A phenylalanine on a β-strand of the actinomycete nitrite reductase (NADH) small subunit marked the binding site, offering an aromatic surface in a region otherwise rich in arginines. A 78-residue minibinder was edited against this target. All structures and changes in binding were computed, and none was checked by experiment.

Target sequence: MHTAEIQLAHQGAWHTVCRYGDLLPGRGVAVLLDGEQIALFRDRAGGLYAVQNYDPFSDAYVLSRGITGSRGEVPVVFSPMYKQAFDLRTGSCLDEETAPDGTPARLLVWPVRVAPPAAR

Starting binder: MRPSEVLEVSVEKVGIYDYVYGEMEVFSDGSFEIKEIVAFRDGKEYDFDELSLEDKKEVLKAAMKEMMNRLEEYLSMR

A model of the two together, with the target as the first chain:
Amino acid sequence: MHTAEIQLAHQGAWHTVCRYGDLLPGRGVAVLLDGEQIALFRDRAGGLYAVQNYDPFSDAYVLSRGITGSRGEVPVVFSPMYKQAFDLRTGSCLDEETAPDGTPARLLVWPVRVAPPAAR
Amino acid sequence: MRPSEVLEVSVEKVGIYDYVYGEMEVFSDGSFEIKEIVAFRDGKEYDFDELSLEDKKEVLKAAMKEMMNRLEEYLSMR
């Protein structure tokens, strides 16, 4: 399991970005895919989440360093700069509807998986 | 009840365990409660109550240190 590949879906294809052993529950990792900085998170049950690393409230690429947890049943990451919580499944901000630039307060999200066994 | 949030922590390589996972609930007044401490070894999960007394001491010390660090970060965002 530690050597299993973690893959992100982008433009109709899966891309390996790290190993499963690179992730711990509650600790984010930043990766690059086609010029996008993406924050990866793993939960205790092995669920995987991928959201943009850019925090629109602080104008900084910091969400991989955020504090993860939950608000009720919703898995979230709290920005390390300001206390906005983002739903890890959808990217939606739980605290504000609108980012400072006037756009919806919602992170980009990517489908993420553990690579299937090499069966071809 | 006051709104609350759960914070997660992980600490690598605590004694014989690959990592220790913890959850703490933080309340709006700044108080907190530890919800869970779990140790992991070779892909197996060990609840805190299952640990030997010596492992409990080591695991708790490491988990509390990390929880206090994350709590300080969380509170300083204000």

In the starting model, the binder's first strand paired through the backbones of Val6 and Glu8 with target Ser70 and Thr68. Its helix lay against target Ile67 and Phe78, while its other strands reached target Leu24, Pro25 and Arg44. Each trial edited the best design so far, called the template, and was judged against it.

Trial 1 introduced Glu5Lys + Leu7Phe + Arg70Leu, and predicted affinity fell sharply. The variant could not be placed reliably, leaving only the old contacts as a guide. Lysine replaced the acid paired with target Arg71, probably causing repulsion, and phenylalanine may have crowded the space that Leu7 had filled against target Ile67 and Phe78.

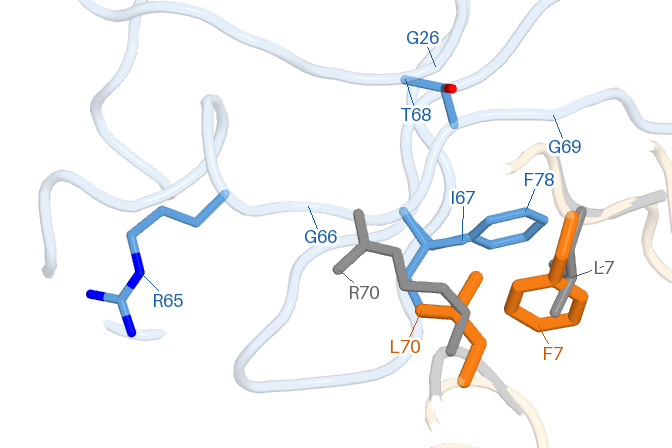
Leu7Phe and Arg70Leu are overlaid on the template's pose near target Ile67 and Phe78, with old side chains gray, new ones orange and target residues blue. Dashes in these pictures mark polar contacts in a single prediction; the text follows the consensus of the predictions, so the two can differ.

With Ala62Leu + Arg70Lys in trial 2, both in the helix, predicted affinity fell. Position 62 made no lasting contact in either form. Lys70 still rested on target Ile67 but lacked arginine's hydrogen bond to the target Gly66 backbone. Whether this loss or the bulkier residue at 62 mattered was unresolved.

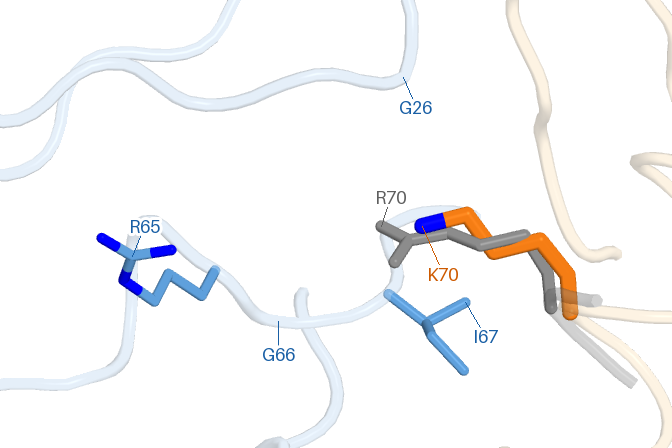
Arg70Lys is shown beside target Gly66 and Ile67.

Trial 3, Glu8Lys + Glu73Lys, brought a large fall in predicted affinity, and no dependable pose emerged. Glu8 had hydrogen-bonded to target Thr68, whereas Glu73 in the helix had only grazed target Ile67. Two charge reversals plausibly suited this basic surface poorly.

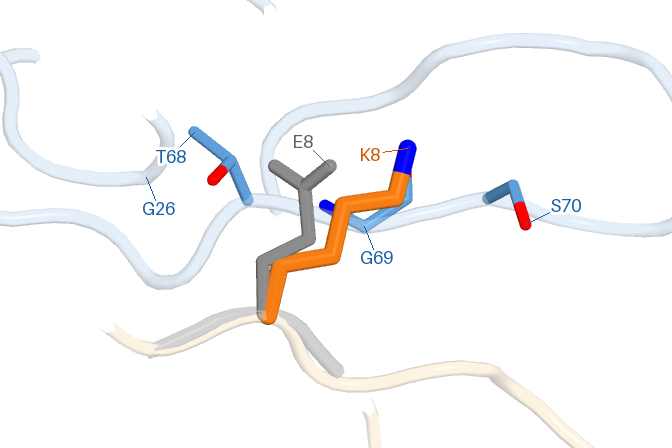
Glu8Lys is overlaid on the template's pose near target Thr68 and Gly69.

In trial 4, Leu7Gln + Val38Asp, predicted affinity fell. Gln7 kept contact with target Ile67 but lost Phe78, suggesting that a polar amide covered this hydrophobic patch less well. Asp38 in the third strand gained a salt bridge to target Arg44, but the binder's Ser10 and Glu12 came away from target Leu24.

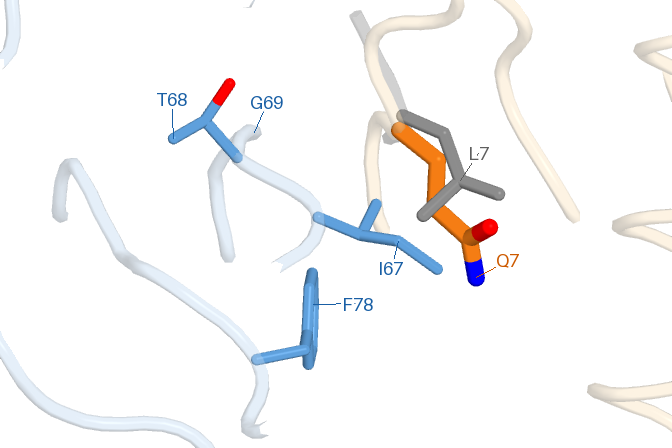
Leu7Gln is shown with target Ile67 and Phe78.

Trial 5 combined Glu5Asp + Tyr19Arg + Glu45Ile, and predicted affinity held about level, so the template stayed. The shorter Asp5 preserved the salt bridge to target Arg71. Arg19 in the second strand gave up target Pro25 and Arg42, and Ile45 in the fourth lost the bridge to target Arg44. These losses were apparently cheap or offset.

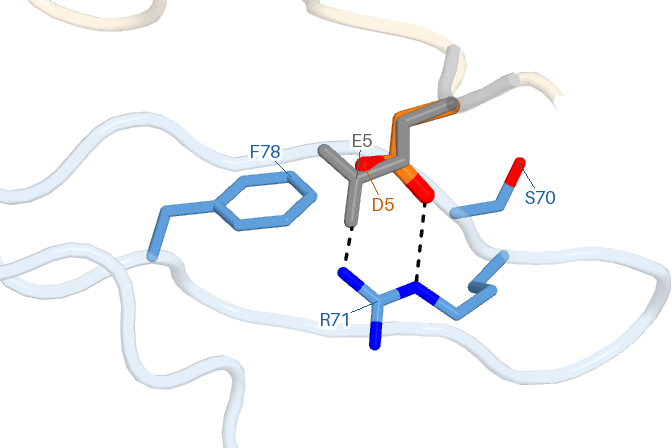
Glu5Asp is shown with target Arg71 and Phe78.

After Glu5Tyr + Glu36Leu in trial 6, predicted affinity rose sharply, and the variant became the template. Tyr5 exchanged the salt bridge to target Arg71 for a hydrogen bond and lay against that arginine, Val76, Phe78 and Ala85. In the third strand, Leu36 replaced an ion pair with packing against target Arg44. Either edit could have helped by burying nonpolar surface. The binder's Arg70 also lost its bond to target Gly66, which therefore seemed dispensable.

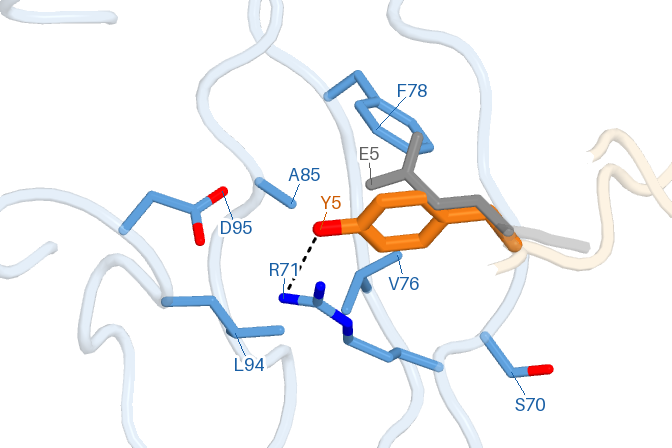
Glu5Tyr is shown among target Arg71, Val76, Phe78 and Ala85.

Trial 7 made Tyr5Glu + Val38Trp + Arg78Phe, and predicted affinity fell. Glu5 recovered the salt bridge but abandoned target Val76 and Ala85, while the binder's terminal residue lost a backbone hydrogen bond to target Met81. Trp38 settled against target Arg44 as Leu36 and Glu45 lost touch with it, so the large indole may have displaced them.

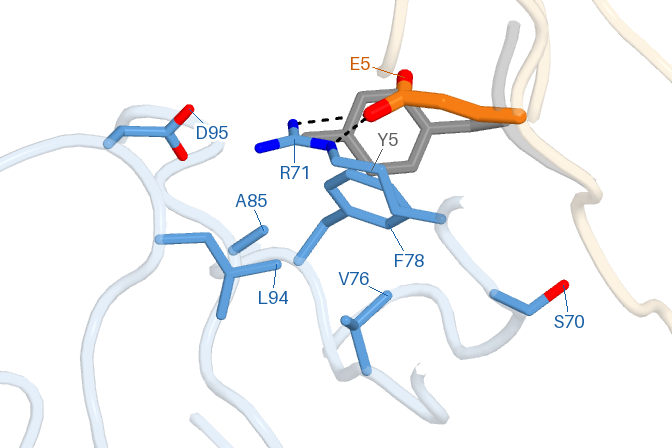
Tyr5Glu is shown among target Arg71, Val76, Phe78 and Ala85.

With Tyr5Asp + Ser10Thr in trial 8, predicted affinity rose, and both edits joined Leu36 in the template. Asp5 formed a salt bridge with target Arg71 and touched Phe78, so a ring at position 5 appeared unnecessary. Further along the first strand, Thr10 kept serine's hydrogen bonds to target Pro25 and Arg27 and added packing against Arg27, plausibly through its extra methyl group. The two contributions could not be separated.

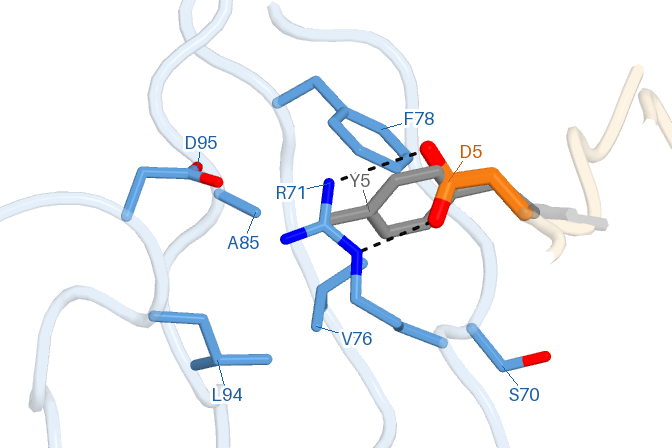
Tyr5Asp is shown with target Arg71 and Phe78.

Trial 9, Glu8Leu + Tyr74Gln + Arg78Asp, produced a steep fall in predicted affinity. Leu8 maintained the strand pairing but could not offer a side-chain hydrogen bond to target Thr68. In the helix, Gln74 scarcely reached target Phe78, where tyrosine had packed. Both losses may have counted, while Asp78 found no steady partner.

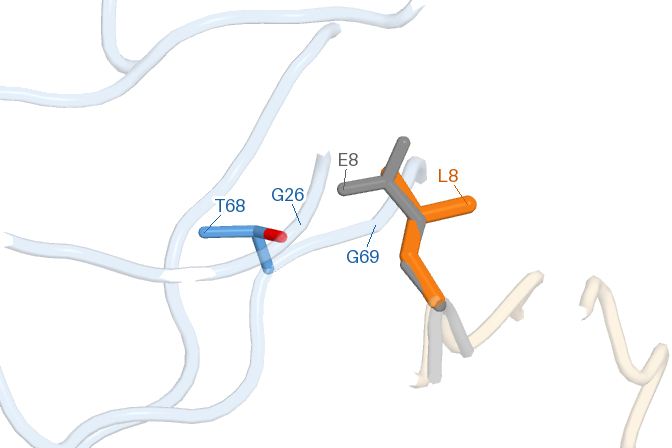
Glu8Leu is shown with target Gly26, Thr68 and Gly69.

In trial 10, Val6Leu + Thr10Tyr, predicted affinity fell. Leu6 retained the backbone bond to target Ser70. Tyr10 lay against target Gly26 and Arg27 but lost threonine's hydrogen bonds and its contact with target Leu24, suggesting that the ring was too large to fit closely against this loop.

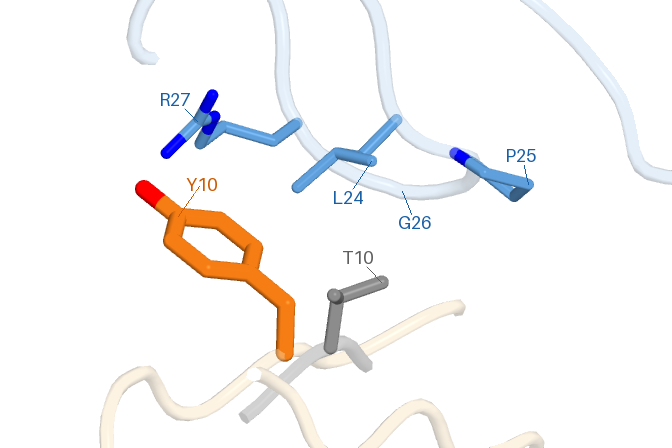
Thr10Tyr is shown beside target Leu24, Pro25, Gly26 and Arg27.

Trial 11 introduced Glu8Leu + Tyr21Glu + Glu73Leu, and predicted affinity fell. Glu21 in the second strand traded packing for a salt bridge with target Arg44, and Leu73 rested on target Ile67. Leu8 again lacked the side-chain bond to target Thr68, a loss that the new contacts perhaps could not repay.

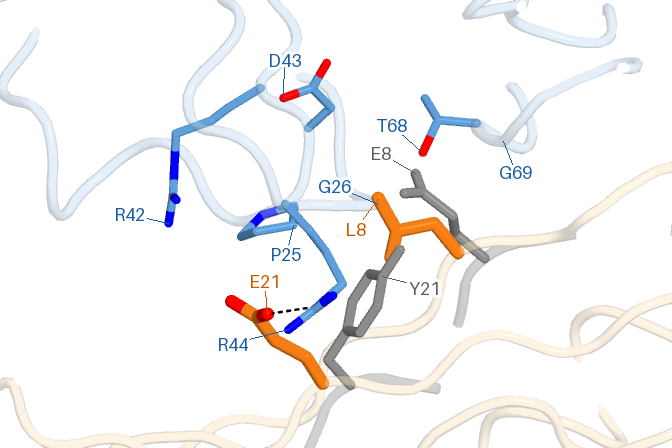
Glu8Leu and Tyr21Glu are shown with target Pro25, Arg44 and Thr68.

With Asp5Gln + Glu8Arg in trial 12, predicted affinity fell steeply. Gln5 hydrogen-bonded to target Arg71 without complementing its charge, and the Arg8 side chain bonded to the target Gly69 backbone instead of Thr68. Removing two acids and adding a base probably weakened attraction to the site, despite new contacts near the binder's C-terminus.

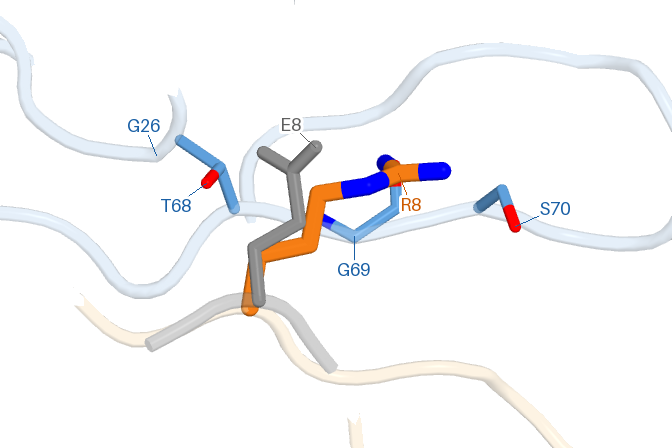
Glu8Arg is shown with target Thr68 and Gly69.

Trial 13, Val6Thr + Ala62His, left predicted affinity essentially unchanged and was not carried forward. Position 6 held target Ser70 through its backbone, which threonine did as readily as valine, and position 62 remained without a steady contact.

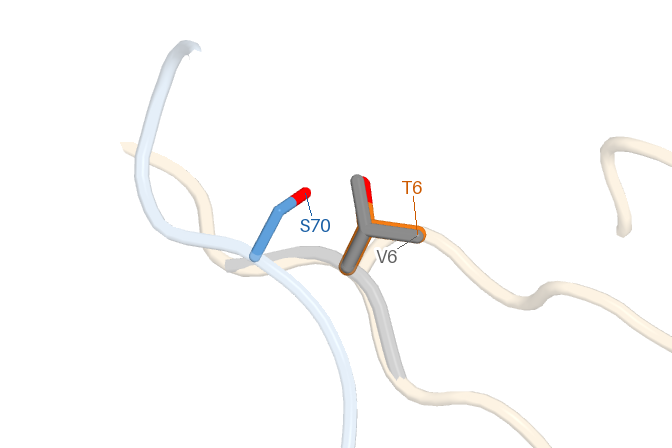
Val6Thr is shown beside target Ser70.

After Asp5Arg + Glu45Phe in trial 14, predicted affinity fell sharply, and the binder's placement became uncertain. The edits removed the acids paired with target Arg71 and Arg44. Since losing Glu45 had been tolerated in trial 5, a positive charge facing Arg71 was the likelier cause, echoing trial 1.

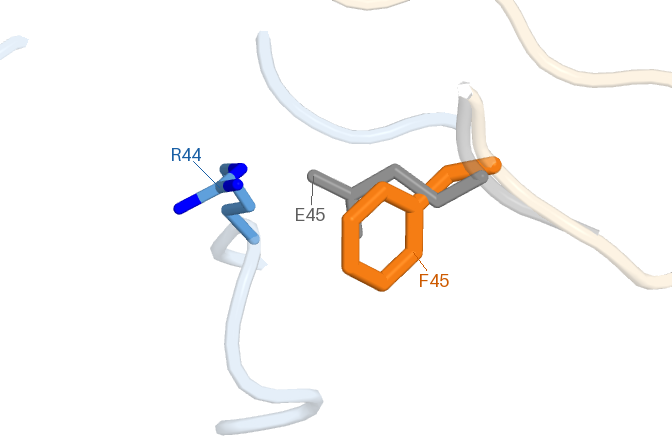
Glu45Phe is overlaid on the template's pose beside target Arg44.

Trial 15 combined Glu8Ile + Glu12Met + Glu45His, and predicted affinity fell. Ile8 lost the side-chain bond to target Thr68, Met12 the salt bridge to target Arg27, and His45 the bridge to target Arg44. Packing at positions 8 and 12 survived, pointing to the polar interactions as the collective cost.

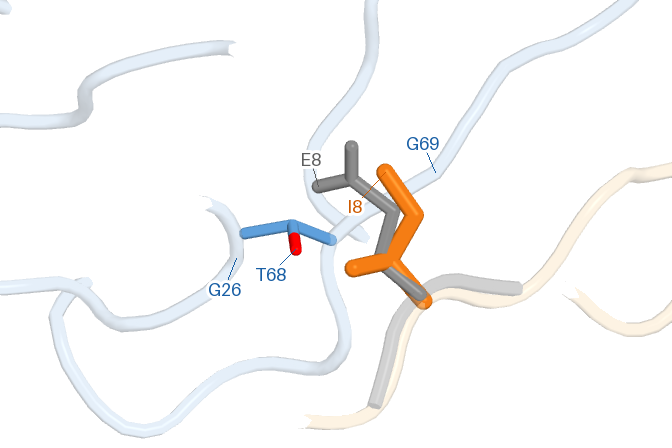
Glu8Ile is shown with target Gly26, Thr68 and Gly69.

In trial 16, Ser4Gln + Arg78Trp, predicted affinity hardly moved, and the template was retained. Gln4 added a backbone hydrogen bond to target Gly72, while the terminal tryptophan found no stable contact. The contacts did not explain why the added bond brought no gain.

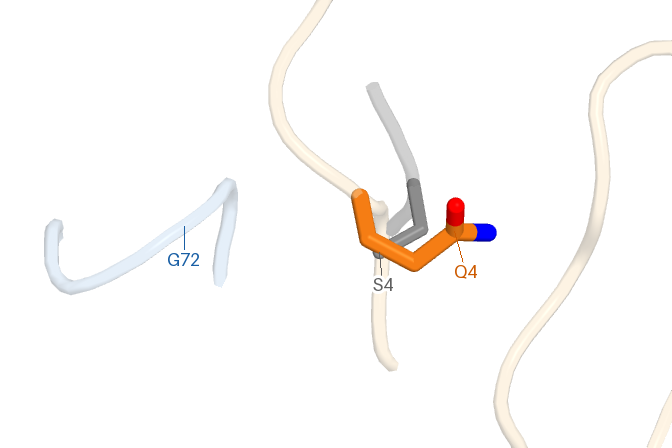
Ser4Gln is shown beside target Gly72.

With Glu8Asn + Met68Ile + Arg70Ile in trial 17, predicted affinity rose, and all three edits were kept. Asn8 preserved both backbone and side-chain bonds to target Thr68, suggesting that hydrogen bonding mattered more here than negative charge. In the helix, Ile70 offered target Ile67 a fully nonpolar partner, joined by Glu73, while Ile68 made no steady target contact. No single edit could be credited.

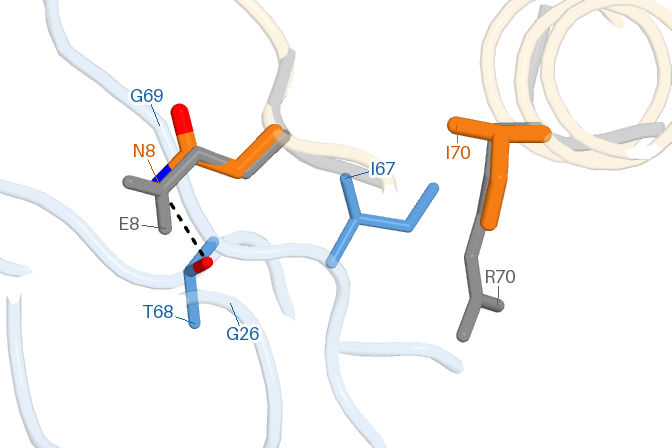
Glu8Asn and Arg70Ile are shown with target Ile67 and Thr68.

This variant was the best overall, with a confidently modelled interface and a predicted affinity far above that of the start. It carried Glu5Asp + Glu8Asn + Ser10Thr + Glu36Leu + Met68Ile + Arg70Ile.

Final binder: MRPSDVLNVTVEKVGIYDYVYGEMEVFSDGSFEIKLIVAFRDGKEYDFDELSLEDKKEVLKAAMKEMINILEEYLSMR

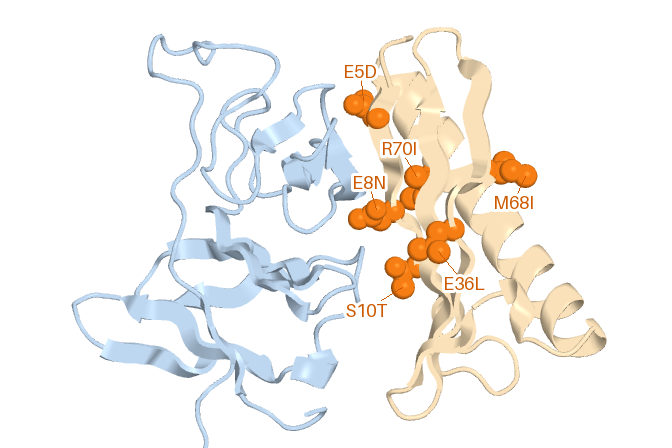
The final complex is shown with the target pale blue, the binder pale orange and side chains that differ from the start as orange spheres.

The predictions favored a binder whose first strand paired with the target's and matched its side chains to the neighboring surface, although the grouping of edits made each preference an inference. Position 5 suited aspartate or tyrosine against target Arg71 and Phe78, and position 7 suited leucine against target Ile67 and Phe78. Position 8 did best with a hydrogen-bond partner for target Thr68, either asparagine or glutamate, and position 10 with a small hydroxyl residue beside target Pro25. Around this strand, the favored design placed Glu12 by target Arg27, Tyr19 and Tyr21 over target Pro25, Leu36 against target Arg44, and the helix's Ile70 and Tyr74 on the hydrophobic patch. The predictions argued against positive charge at 5 or 8, a purely aliphatic residue at 8, a polar or bulky one at 7, a large ring at 10 and loss of the ring at 74.